Q: What surface of the target does this antibody Fv cover? The target is a bacterial fatty-acid synthase, possibly just one domain of it.

Target: MDKTNQYRQIVKQVITQYSHLKPSHGNIRLDTIFDEAQDRYGLMQVGWDRGKRVRGNLIYITLSGEKVIVEYDGMDSGITQDLIDNGIPEADIILAFVPQQDSQLSA

Starting design: VH: QVQLVQSGAEVKKPGASVKVSCKAFGYTFTDYYIHWVRQAPGQGLEWVGWIDPYNGKTNYAQKFQGRVTMTRDTSISTAYMELSRLRSDDTAVYYCARDKGFSSALIIWGQGTMVTVSS VL: DIQMTQSPSSVSASVGDRVTIACRASESDGYLRNWYQQRPGKAPQLLIYAAVVRGSGVPSRFSGSGSGTDFTLTINSLQPEDFATYYCQQTDDYPFTFGGGTKLEIK

A: It covers the target's loop from Leu21 to His25, the helix just before it, Arg50, and a largely polar stretch from Asp76 to Asp85. Every structure and binding effect described here is predicted by computation, not measured. Binder residues are marked VH or VL, and numbering is sequential along each chain.

Q: Take tyrosine in place of VH Lys100, a CDR-H3 residue that forms a salt bridge with target Asp76. Is that a gain, a loss or neutral for binding?

A: A predicted loss. The mutant has no reliable pose, so the missing charge pair is only a plausible cause.

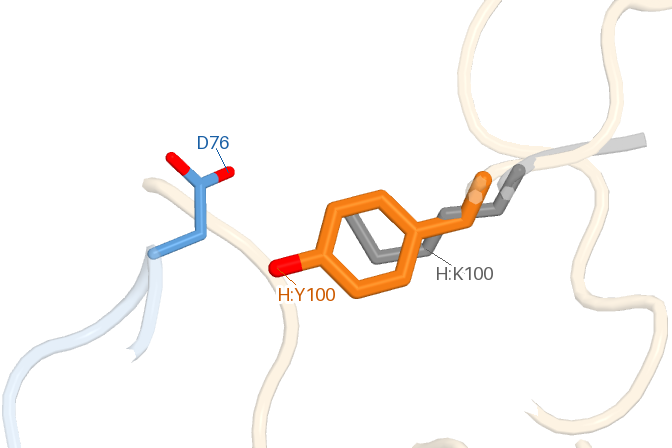
Tyrosine (orange) in place of VH Lys100 (gray), with target Asp76 (blue). Dashes in these pictures mark polar contacts in a single prediction; only those that persist from model to model count as bonds in the text.

Q: VL Leu32, in CDR-L1, rests against target Lys22. Is aspartate in its place a neutral change?

A: No, it is predicted to be highly detrimental. The complex is too uncertain for contacts to explain why, and the starting design stays.

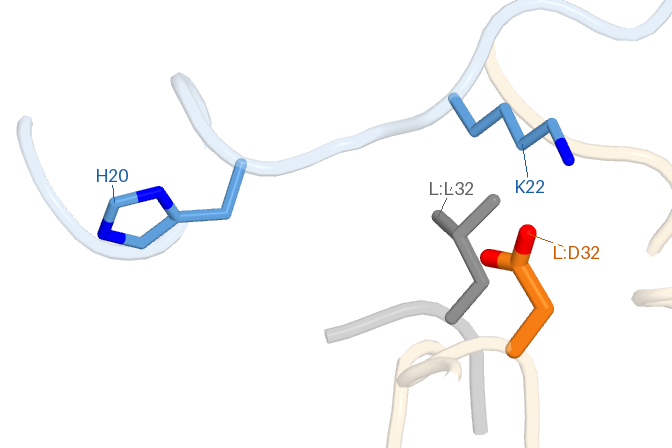
Aspartate in place of VL Leu32, with target His20 and Lys22.

Q: What would you expect from glutamine in place of VL Ser56, which grazes target Asp76 and Ser77 from CDR-L2?

A: Expect roughly unchanged binding. The longer side chain lies against target Asp76, but that apparently adds little, so serine remains.

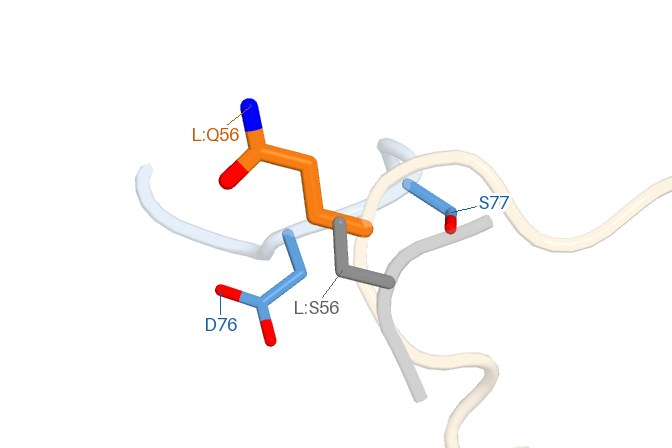
Glutamine in place of VL Ser56, with target Asp76 and Ser77.

Q: Consider serine in place of VH Gly101 with histidine in place of VL Tyr49. The CDR-H3 glycine hydrogen-bonds to target Ser24, backbone to backbone, while the framework tyrosine touches target Leu21 and hydrogen-bonds to Asp76. Gain, loss or neutral?

A: A computed loss. No dependable pose emerges, and the blame cannot be divided between the mutations.

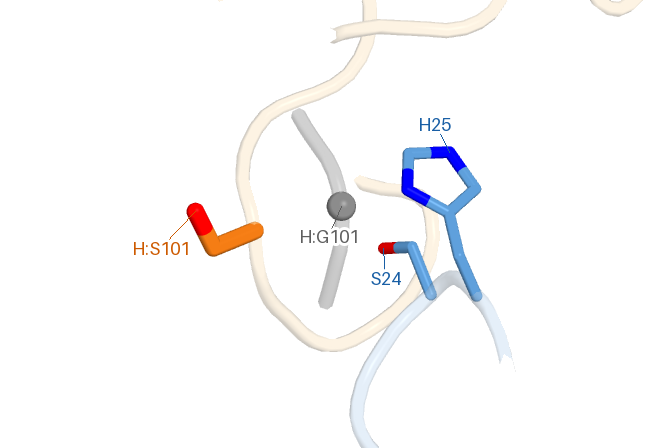
Serine in place of VH Gly101, with target Ser24 and His25.

Q: Now pair tyrosine in place of VH Lys100 with leucine in place of VH Phe102. The lysine bridges to target Asp76, and the phenylalanine, also in CDR-H3, lies on target Leu21 and Pro23 with a backbone hydrogen bond to Ser24. Is the pair neutral?

A: No, it is predicted to be beneficial, and this becomes the best design so far. VH Tyr100 leans on target Asp76 and hydrogen-bonds to its backbone, while VH Leu102 meets Leu58 in a target strand.

Neighbouring contacts shift too. VH Tyr33 now touches target Ser24, and VL Asp92 gains a backbone hydrogen bond to target Lys22. VH Ser103 and Ser104 lose their backbone bonds to target Lys22 and Ser24, and VL Ala50 leaves target Leu21. Since the tyrosine alone is unfavorable, leucine probably lets the loop sit differently, with a hydrophobic contact that suits its branched shape.

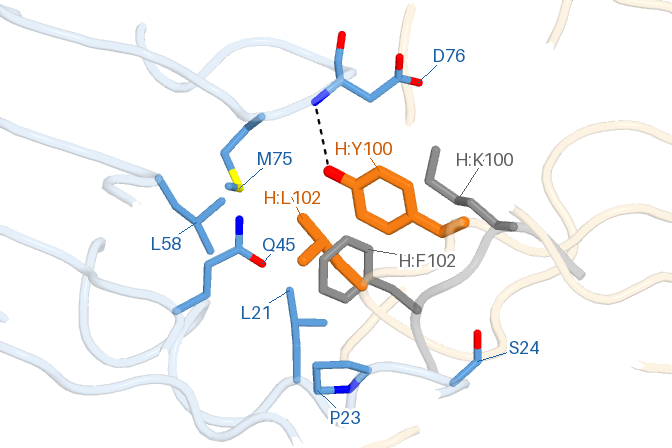
Tyrosine in place of VH Lys100 and leucine in place of VH Phe102, with target Leu21, Pro23, Ser24, Leu58 and Asp76.

Q: What would you expect from glutamate in place of VH Gly101 plus isoleucine in place of VL Leu32? The glycine's backbone bonds to target Ser24, and the leucine contacts target Lys22.

A: Expect much weaker binding, most likely. There is no trustworthy pose to inspect. A charged side chain may fit poorly so near the target loop, but either mutation could be responsible.

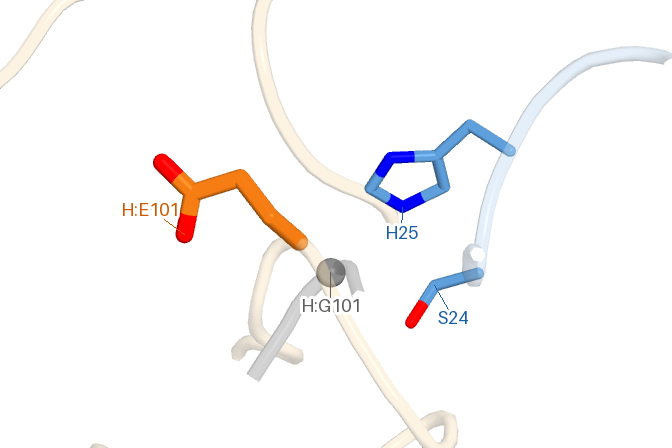
Glutamate in place of VH Gly101, with target Ser24 and His25.

Q: How would you label lysine in place of VH Gly101 alone, at that same contact with target Ser24: gain, loss or neutral?

A: A predicted loss, although the backbone bonds survive. VH Tyr33 and Tyr100 gain backbone hydrogen bonds to target His25 and Ser24 respectively, but VH Tyr100 loses its bond to target Asp76. Every mutant replacing this glycine fares worse, which suggests that its small size or flexibility helps seat the loop.

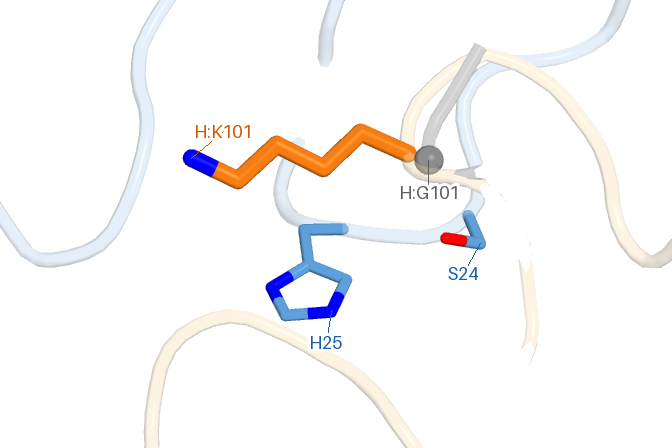
Lysine in place of VH Gly101, with target Ser24 and His25.

Q: In the best design so far, VL Leu32 still touches target Lys22. Is aspartate in its place neutral in this setting?

A: Yes, neutral by prediction, and leucine is kept. Aspartate rests on target Lys22 without forming a salt bridge. The same mutation is very costly in the starting design, so tolerance here seems to depend on the altered CDR-H3.

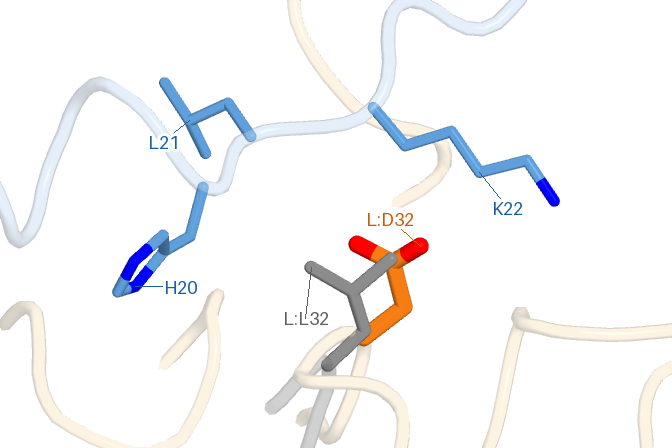
Aspartate in place of VL Leu32, with target His20, Leu21 and Lys22.

Q: What would you expect from glutamate in place of VL Tyr49, which sits against target Leu21?

A: Expect weaker binding, probably. Glutamate still reaches target Leu21, and VL Arg54 gains a salt bridge with target Asp82. However, VH Tyr100 loses its hold on target Asp76, and VL Asp92 its bond to target Lys22. A negative charge may be ill suited beside a hydrophobic leucine and an acidic stretch.

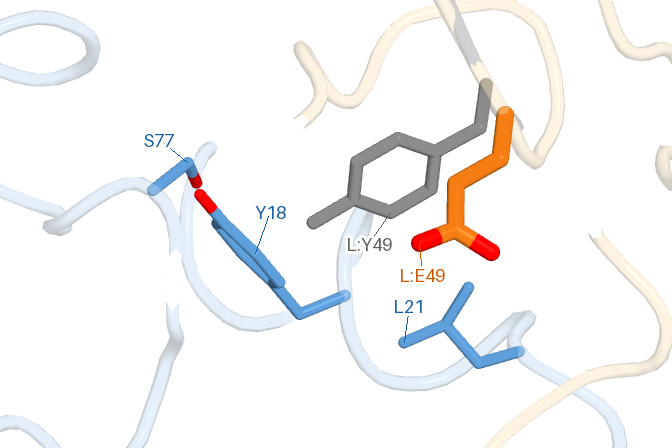
Glutamate in place of VL Tyr49, with target Tyr18, Leu21 and Ser77.

Q: Take serine in place of VH Tyr32 with asparagine in place of VL Gly55. The CDR-H1 tyrosine has no stable target contact, and the CDR-L2 glycine only brushes target Ser77. Gain, loss or neutral?

A: A large predicted loss, with no well-defined pose. Either residue might support the shape of its loop, but this mutant cannot separate them.

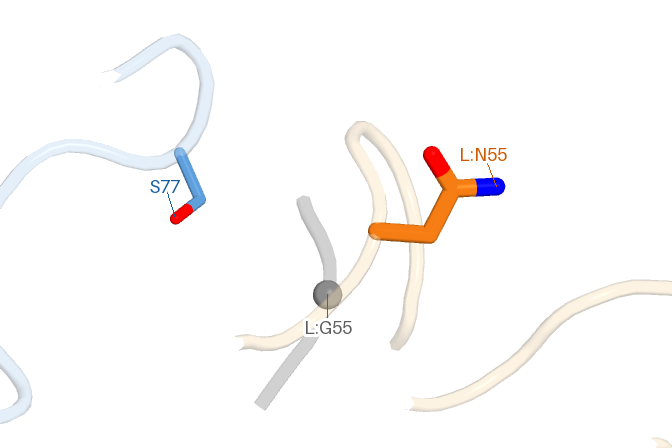
Asparagine in place of VL Gly55, with target Ser77.

Q: VH Tyr54, in CDR-H2, lies against target Arg50. Is aspartate in its place neutral?

A: No, it is modelled as detrimental. Aspartate keeps the contact and adds a salt bridge to target Arg50, while VL Asp92 loses its bond to target Lys22. VH Asp52 already pairs with that arginine, so another acid may be worth less than a broad aromatic ring.

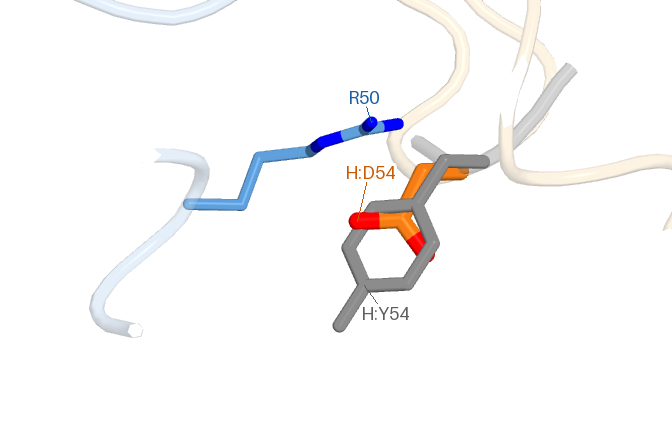
Aspartate in place of VH Tyr54, with target Arg50.

Q: What would you expect from tyrosine in place of VH Leu102, the partner of target Leu58?

A: Expect far weaker binding. Tyrosine lies on target Leu21 and Pro23 instead, with a hydrogen bond to Gln45 and a backbone bond to Ser24. The backbone bonds of VH Ser103 and Ser104 return and VL Arg54 bridges to target Asp82, while VL Asp92 releases target Lys22. The ring seems to restore the earlier loop arrangement, whose extra bonds apparently cannot replace leucine's fit.

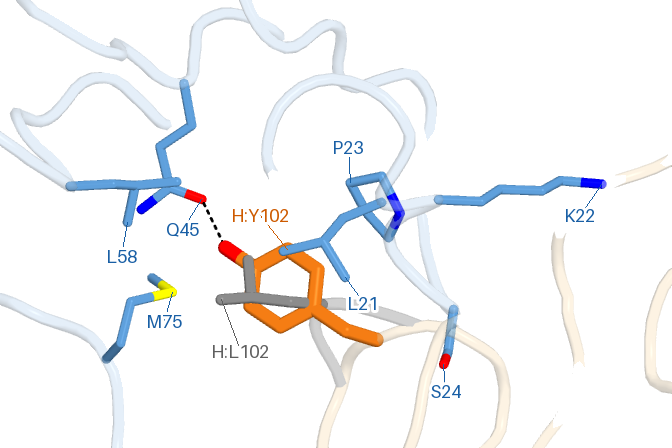
Tyrosine in place of VH Leu102, with target Leu21, Pro23, Ser24, Gln45 and Leu58.

Q: How would you label phenylalanine in place of VH Leu102 with alanine in place of VL Gly55? The leucine contacts target Leu58, and the glycine skims target Ser77.

A: A large computed loss. Phenylalanine returns to target Leu21, Pro23 and Ser24, the backbone bonds of VH Ser103 and Ser104 reappear, and alanine makes no lasting contact. VH Asp31 and Tyr100 lose their hydrogen bonds to target His25 and Asp76, and VH Tyr33 leaves target Ser24. This resembles the tyrosine mutant, though alanine may share the blame.

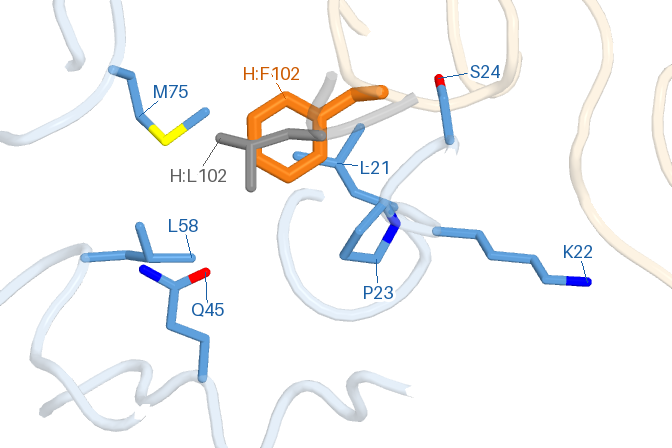
Phenylalanine in place of VH Leu102, with target Leu21, Pro23, Ser24 and Leu58.

Q: VL Val53, in CDR-L2, touches Tyr18 on a target helix. Is isoleucine in its place neutral?

A: No, it is predicted to be beneficial, and it is carried forward. Isoleucine touches the same target tyrosine, and its extra carbon probably fills the space beside the ring more fully.

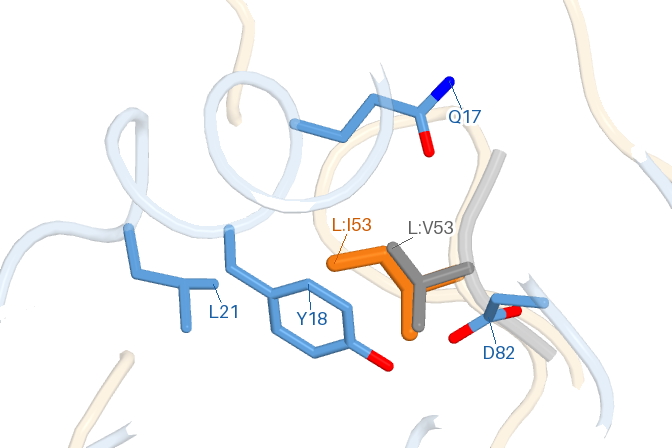
Isoleucine in place of VL Val53, with target Gln17, Tyr18, Leu21 and Asp82.

Q: What would you expect from valine in place of VL Asp29, a CDR-L1 residue with no persistent target contact?

A: Expect stronger binding, probably, making this the best design so far. Valine makes no stable contact either, so the contacts do not explain the gain.

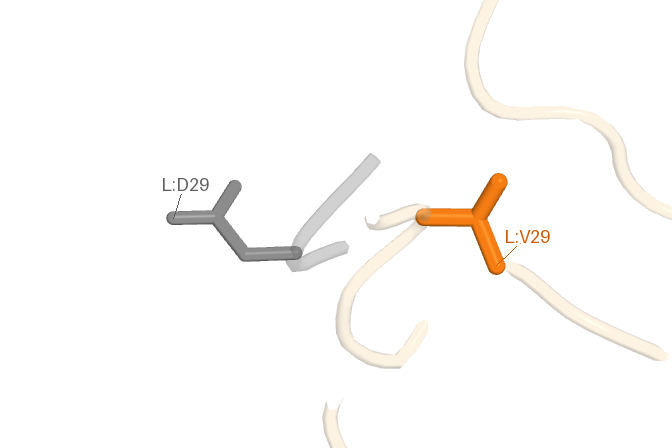
Valine in place of VL Asp29, with the old binder laid onto the new pose and no target residue near enough to draw.

Q: Which design comes out best overall?

A: The one carrying VH Tyr100, VH Leu102, VL Ile53 and VL Val29. Its predicted binding is far better than the starting design's, and its interface is modelled with confidence.

Final design: VH: QVQLVQSGAEVKKPGASVKVSCKAFGYTFTDYYIHWVRQAPGQGLEWVGWIDPYNGKTNYAQKFQGRVTMTRDTSISTAYMELSRLRSDDTAVYYCARDYGLSSALIIWGQGTMVTVSS VL: DIQMTQSPSSVSASVGDRVTIACRASESVGYLRNWYQQRPGKAPQLLIYAAVIRGSGVPSRFSGSGSGTDFTLTINSLQPEDFATYYCQQTDDYPFTFGGGTKLEIK

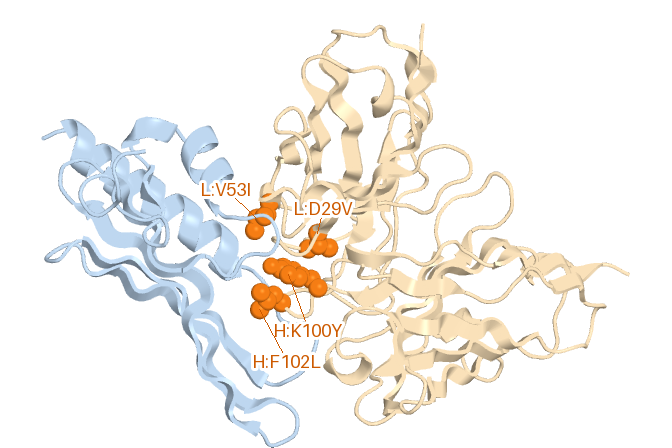
The whole final complex, with the target pale blue, the binder pale orange and the side chains that differ from the start as orange spheres.

Q: So what does this target want from a binder?

A: The predictions favor a CDR-H3 that holds target Ser24 through VH Asp99 and the backbone of VH Gly101, reaches target Leu58 with aliphatic VH Leu102, and, alongside that leucine, sets VH Tyr100 against target Asp76. Around it, they favor aromatic VH Tyr54 beside acidic VH Asp52 at target Arg50, aromatic VL Tyr49 on target Leu21, and hydrophobic VL Ile53 on target Tyr18. VL Arg54 supplies a salt bridge to target Asp85, and valine is preferred to aspartate at VL position 29.

They disfavor an aromatic ring at VH position 102, replacing VH Gly101, and acids in place of VH Tyr54 or VL Tyr49. Keeping VL Gly55 also looks prudent, though that evidence comes only from paired mutations.